User: The target is a MerR family transcriptional regulator: MQTLSIGELAERSGVASQAIRFYEKEKLMPPPRRTDANYRRYPLEAVDRLQFIVHAKQWGFTLQEIRELLMLQDANGDRAQAKRIAGEKLHKVREQIKHLTRIEAVLSKTLSECAGEGPMQEGCPIVEAIAEQTE

The starting minibinder is: GPSEQELNEETDALIEFLLPILAIIEELIKRILRALGGEPDDAIVDEIMDPFIDVALEIVKDFKNNN

All structures and effects on binding here are model predictions, not measurements.

Binder Glu16 forms a salt bridge with target Lys57, and binder Ile53 rests against target Arg21, Phe22 and Lys25. What is the impact of changing glutamate 16 to alanine and isoleucine 53 to serine?

Model: Predicted binding is about the same, so the start remains the working design. The bridge disappears and Ser53 touches only target Lys25, but new contacts elsewhere may compensate.

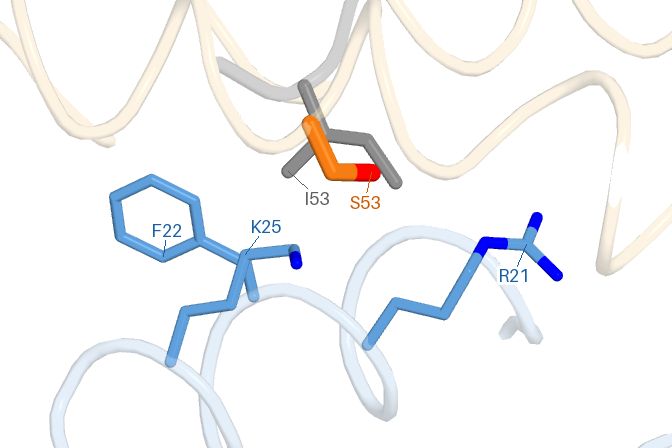
Isoleucine 53 to serine, old side chain gray and new orange, with target Arg21, Phe22 and Lys25 in blue. Dashes in these pictures mark polar contacts in a single prediction; a bond that most other predictions lack is treated as absent in the text.

User: Binder Ile15 touches target Phe22 and Leu63, while binder Asp46 bridges target Arg21 and Arg40. Is isoleucine 15 to tryptophan with aspartate 46 to glutamine bad news?

Model: Yes, predicted binding weakens. Trp15 loses target Leu63, and Gln46 trades both salt bridges for a hydrogen bond to target Arg21. Either substitution could be responsible.

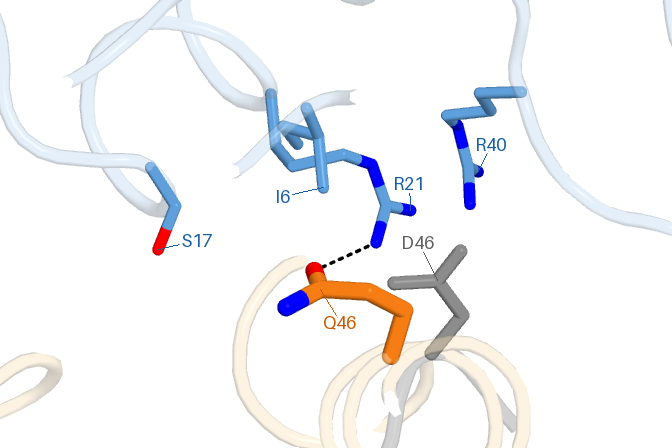
Aspartate 46 to glutamine, beside target Ile6, Arg21 and Arg40.

User: Binder Asp12 touches target Thr62 and hydrogen-bonds to the target's Leu63 backbone. Would aspartate 12 to methionine, with the arginine-bridging aspartate 46 to glutamate, bind more strongly or weakly?

Model: Far more weakly, the model predicts, with no reliable pose. Methionine's side chain is poorly suited to that hydrogen bond, and glutamate may be too long.

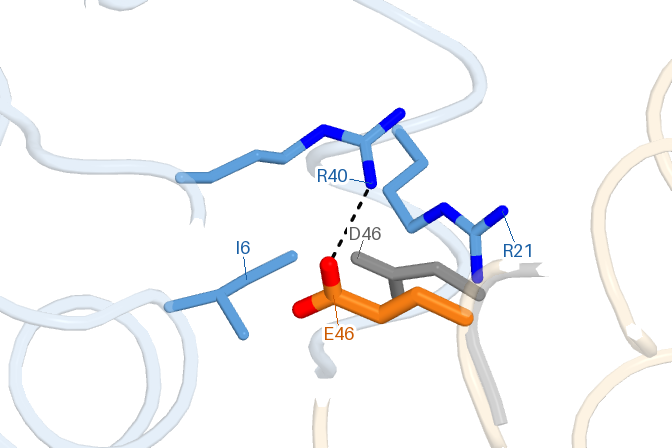
Aspartate 46 to glutamate, near target Ile6, Arg21 and Arg40.

User: Binder Ile15 and Ile53 both touch target Phe22. Characterise the effect of isoleucine 15 to valine and isoleucine 53 to threonine.

Model: Favourable: predicted binding improves, and this becomes the working design. Both smaller residues keep their partners, while binder Met49 reaches target Arg21 and binder Asp50 pairs with target Arg40. Less bulk may let the helices settle better.

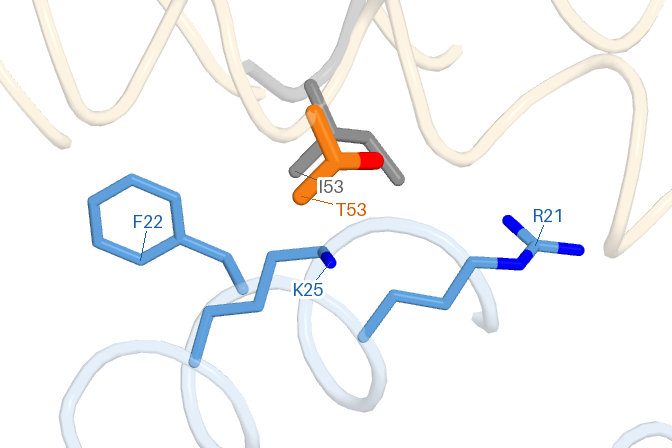
Isoleucine 53 to threonine, with target Arg21, Phe22 and Lys25.

User: Binder Glu16 pairs with target Lys57, and binder Asp46 with target Arg21 and Arg40. Does glutamate 16 to threonine with aspartate 46 to asparagine favour binding?

Model: It strongly disfavours predicted binding, leaving no dependable pose. Removing two negative charges opposite positive residues is the likely cause.

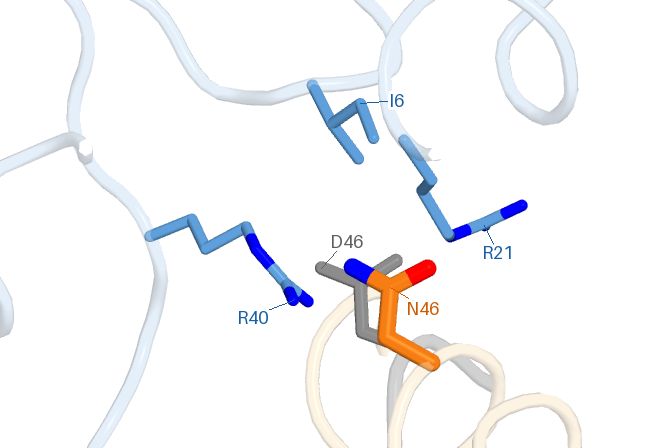
Aspartate 46 to asparagine, overlaid on the earlier pose beside target Arg21 and Arg40.

User: Binder Gln5 touches target Lys92; binder Leu57 touches target Phe22, Lys25 and Glu26. What is the impact of glutamine 5 to tyrosine and leucine 57 to aspartate?

Model: Computed binding hardly changes, so the working design stays. Tyr5 hydrogen-bonds to target Lys89, while Asp57 loses target Phe22 and sits near the target's like-charged Glu26. Gain and loss may cancel.

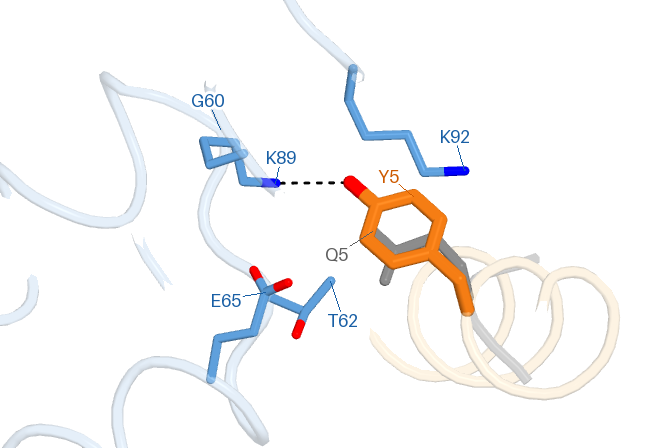
Glutamine 5 to tyrosine, near target Thr62, Lys89 and Lys92.

User: Binder Asp12 bonds to the target's Leu63 backbone, and binder Leu22 leans on target Gln18. Is aspartate 12 to tryptophan with leucine 22 to glutamine harmful?

Model: Yes, modelled binding declines. Trp12 reaches target Tyr23, Lys57 and Ile66 and bonds to the target's Phe61 backbone instead, while Gln22 only grazes Gln18. The added contacts apparently cannot replace the originals.

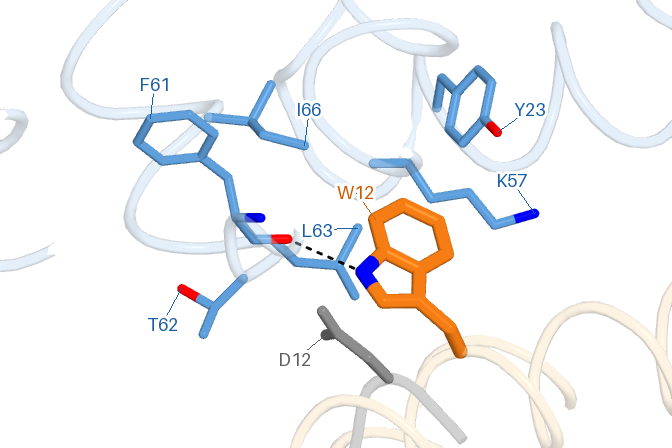
Aspartate 12 to tryptophan, among target Tyr23, Phe61 and Leu63.

User: Binder Ala23 touches target Gln18, and binder Asp50 pairs with target Arg40. Would alanine 23 to glycine with aspartate 50 to glutamate make a stronger or weaker binder?

Model: Stronger, by prediction, and this mutant becomes the working design. Glu50 pairs with target Lys25, and the binder's Leu19 backbone hydrogen-bonds to target Gln18. Glutamate's reach or the room glycine leaves could explain it.

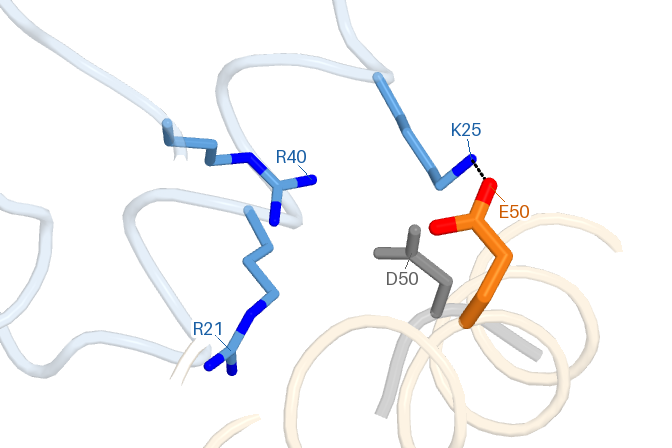
Aspartate 50 to glutamate, with target Arg21, Lys25 and Arg40.

User: Binder Gly23 skims target Gln18, and binder Glu50 pairs with target Lys25. How would you characterise glycine 23 to threonine with glutamate 50 to tryptophan?

Model: Very unfavourable for predicted binding. Thr23 bonds to target Gln18 and Trp50 spreads across target Arg21, Glu24, Lys25 and Arg40. Losing the salt bridge and binder Leu19's backbone bond probably outweighs this.

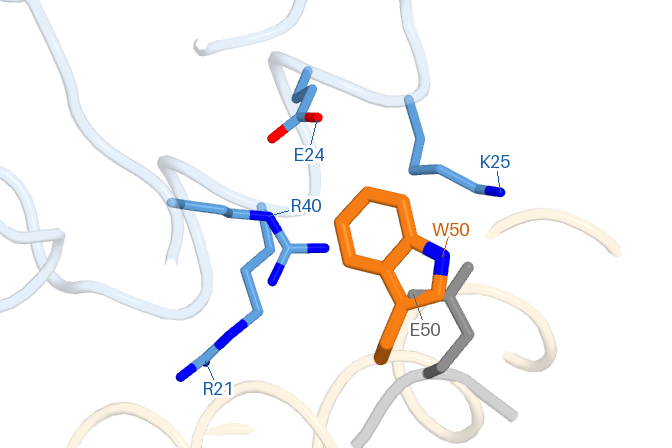
Glutamate 50 to tryptophan, beside target Arg21, Glu24, Lys25 and Arg40.

User: Binder Glu9 pairs with target Lys92, and binder Met49 now just brushes target Arg21. Does glutamate 9 to phenylalanine with methionine 49 to tyrosine favour binding?

Model: It disfavours it in the model. Tyr49 lies against target Arg21, but Phe9 scarcely reaches target Thr62, probably a poor exchange for a salt bridge.

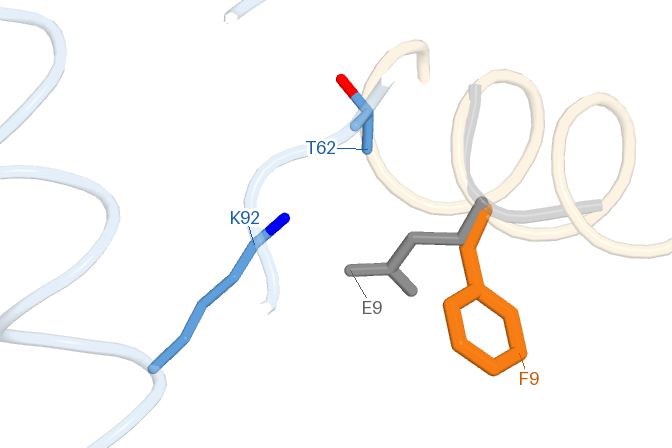
Glutamate 9 to phenylalanine, near target Thr62 and Lys92.

User: Binder Leu22 touches target Gln18, and Asp41, in the binder's loop, both rests on and hydrogen-bonds to target Tyr39. Identify the impact of leucine 22 to tyrosine and aspartate 41 to glutamate.

Model: Predicted binding strength falls sharply. Tyr22 keeps its contact and Glu41 its hydrogen bond, but binder Glu41 and Asp42 no longer rest on Tyr39. These modest changes do not fully explain the drop.

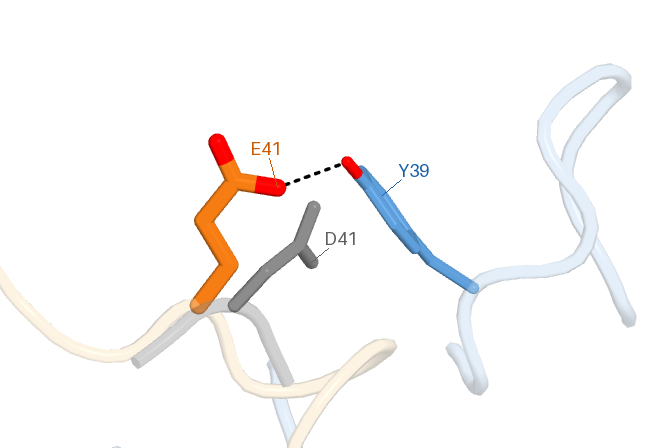
Aspartate 41 to glutamate, beside target Tyr39.

User: Binder Leu22 meets target Gln18, and binder Val60 grazes target Phe22. Is leucine 22 to histidine with valine 60 to isoleucine bad news?

Model: Yes, expected binding is far worse. No trustworthy pose emerges, so contacts cannot show why.

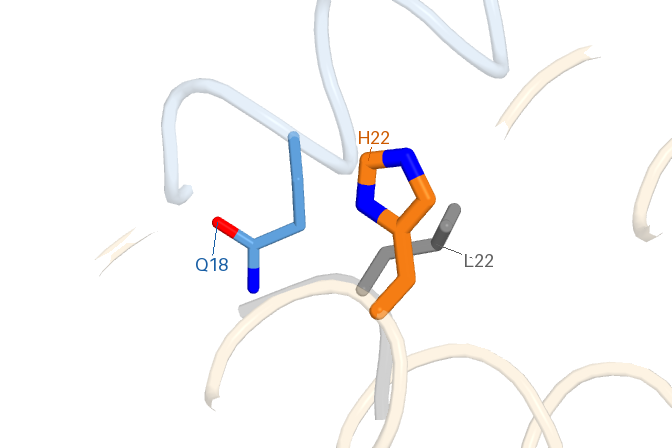
Leucine 22 to histidine, overlaid on the earlier pose beside target Gln18.

User: Binder Glu26 hydrogen-bonds to target Ser17 and, like binder Asp46, pairs with target Arg21. Would glutamate 26 to tyrosine with aspartate 46 to tryptophan strengthen or weaken binding?

Model: It is predicted to weaken it greatly, with no settled placement. Bulky, uncharged rings probably suit this arginine patch poorly.

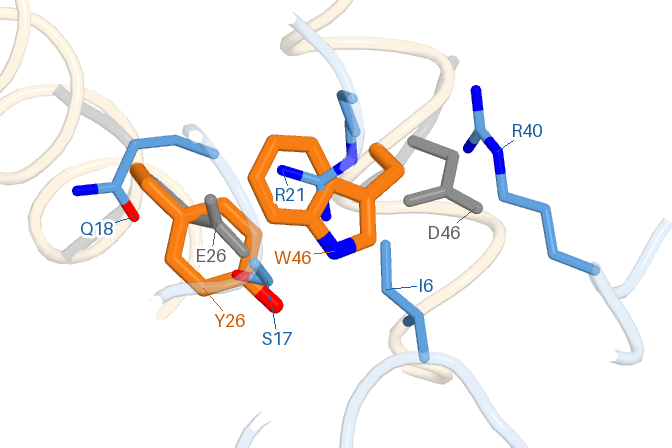
Aspartate 46 to tryptophan and glutamate 26 to tyrosine, overlaid on the earlier pose near target Ser17, Arg21 and Arg40.

User: Binder Asp46 and Glu50 together engage target Arg21, Arg40 and Lys25. Characterise aspartate 46 to asparagine with glutamate 50 to valine.

Model: Unfavourable: computed binding suffers badly and the pose is uncertain. Asparagine keeps aspartate's shape, but neither replacement can form salt bridges, which likely matters.

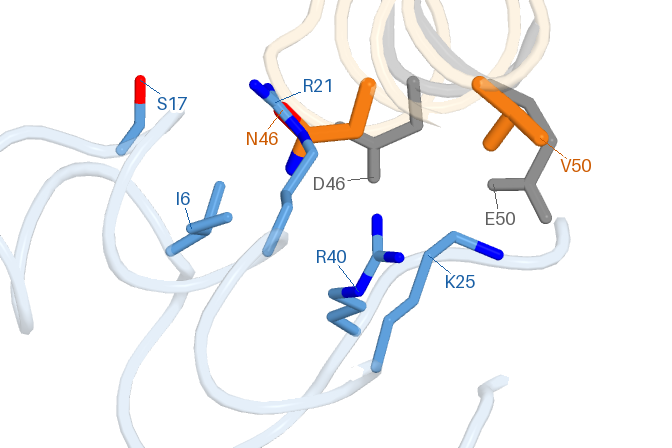
Aspartate 46 to asparagine and glutamate 50 to valine, overlaid on the earlier pose near target Arg21, Lys25 and Arg40.

User: At those same bridging positions, does aspartate 46 to glutamine with glutamate 50 to arginine favour binding?

Model: It heavily disfavours predicted binding, again without a reliable pose. Both acids are gone, and the positive patch may repel the added arginine.

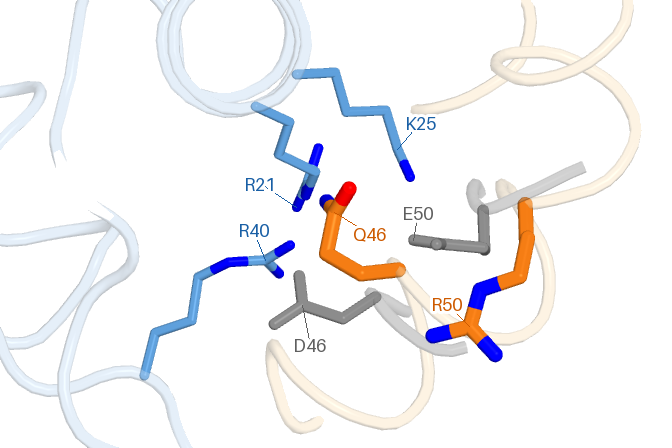
Aspartate 46 to glutamine and glutamate 50 to arginine, overlaid on the earlier pose near target Arg21, Lys25 and Arg40.

User: Binder Val55 has no lasting target contact, while binder Leu57 touches target Phe22, Lys25 and Glu26. What is the impact of valine 55 to leucine and leucine 57 to valine?

Model: Predicted binding strength increases, making this the working design. Val57 keeps target Phe22 and Lys25 but leaves Glu26, and binder Val60 settles onto Phe22. A closer fit may be responsible, though Leu55, still off the interface, could contribute indirectly.

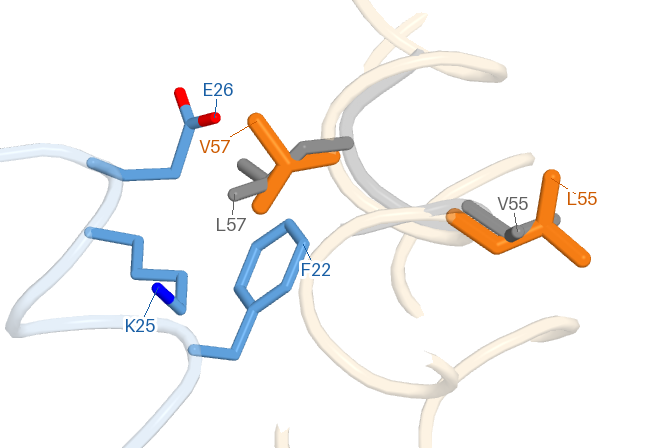
Leucine 57 to valine and valine 55 to leucine, with target Phe22, Lys25 and Glu26.

User: Binder Glu16 pairs with target Lys57, and binder Glu26 engages target Ser17 and Arg21. Is glutamate 16 to aspartate with glutamate 26 to leucine harmful?

Model: Yes, modelled binding drops steeply. Asp16 keeps its bridge, whereas Leu26 loses both a hydrogen bond and a salt bridge, making it the likelier cause.

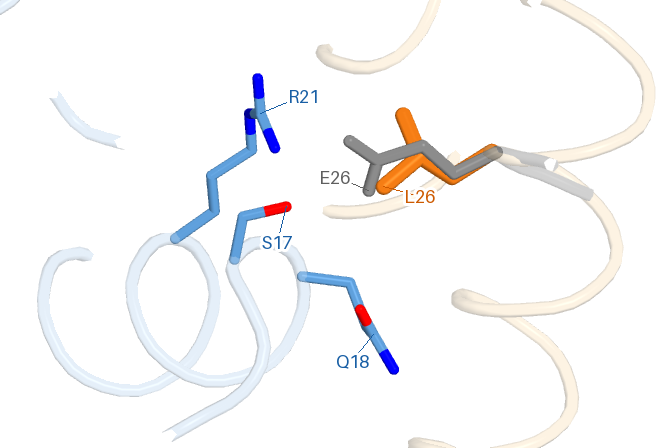
Glutamate 26 to leucine, near target Ser17, Gln18 and Arg21.

User: Binder Leu36 and Glu58 make no consistent target contact. Would leucine 36 to alanine with glutamate 58 to glutamine bind more strongly or weakly?

Model: Neither; predicted binding is comparable, probably because both remain off the interface. The working design stays.

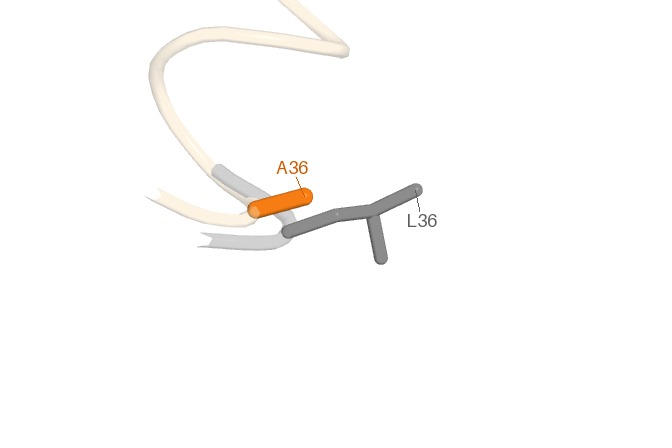
Leucine 36 to alanine, with no target residue close enough to draw.

User: Binder Pro20 and Phe52 also lack steady target partners. Does proline 20 to serine with phenylalanine 52 to tyrosine favour binding?

Model: It greatly disfavours computed binding, and no convincing pose remains. Interface contacts do not explain this; the substitutions may disturb the binder's own fold.

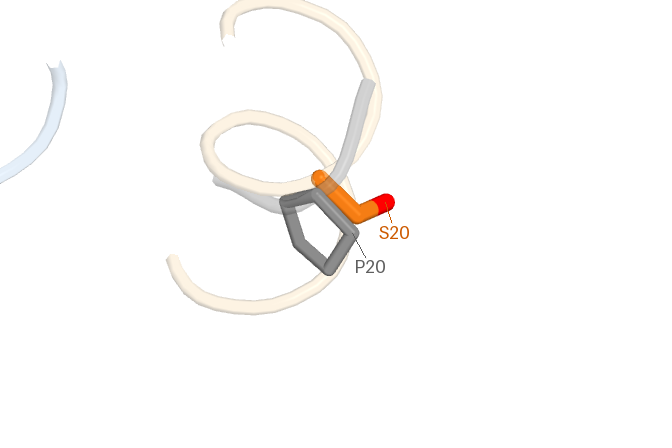
Proline 20 to serine, with no target residue close enough to draw.

User: Which design is best overall?

Model: The working design, predicted to bind far better than the start, carries Val15, Gly23, Glu50, Thr53, Leu55 and Val57: GPSEQELNEETDALVEFLLPILGIIEELIKRILRALGGEPDDAIVDEIMEPFTDLAVEIVKDFKNNN

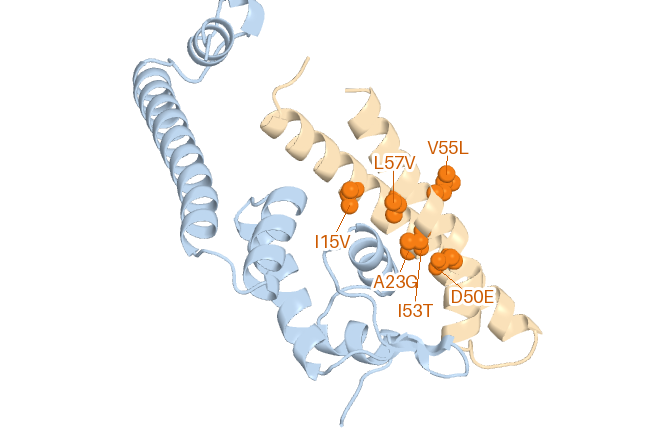
The final complex, target pale blue and binder pale orange, with side chains that differ from the start as orange spheres.

User: What does this target want from a binder?

Model: The predictions favour acids at binder positions 26, 46, 50 and 54, facing target Arg21, Arg40 and Lys25. Around target Phe22 they favour modest nonpolar side chains, binder Val15, Leu19, Val57 and Val60, with compact Thr53 nearby. They also favour keeping binder Asp12 at the target's Leu63 backbone, binder Asp41 on target Tyr39, and binder Leu22 and Gly23 beside target Gln18.

They discourage removing the acids at 26, 46 and 50, trading salt bridges for large aromatic rings, and assuming that residues off the interface are free to change. Because the substitutions come in pairs, each position's individual role remains an inference.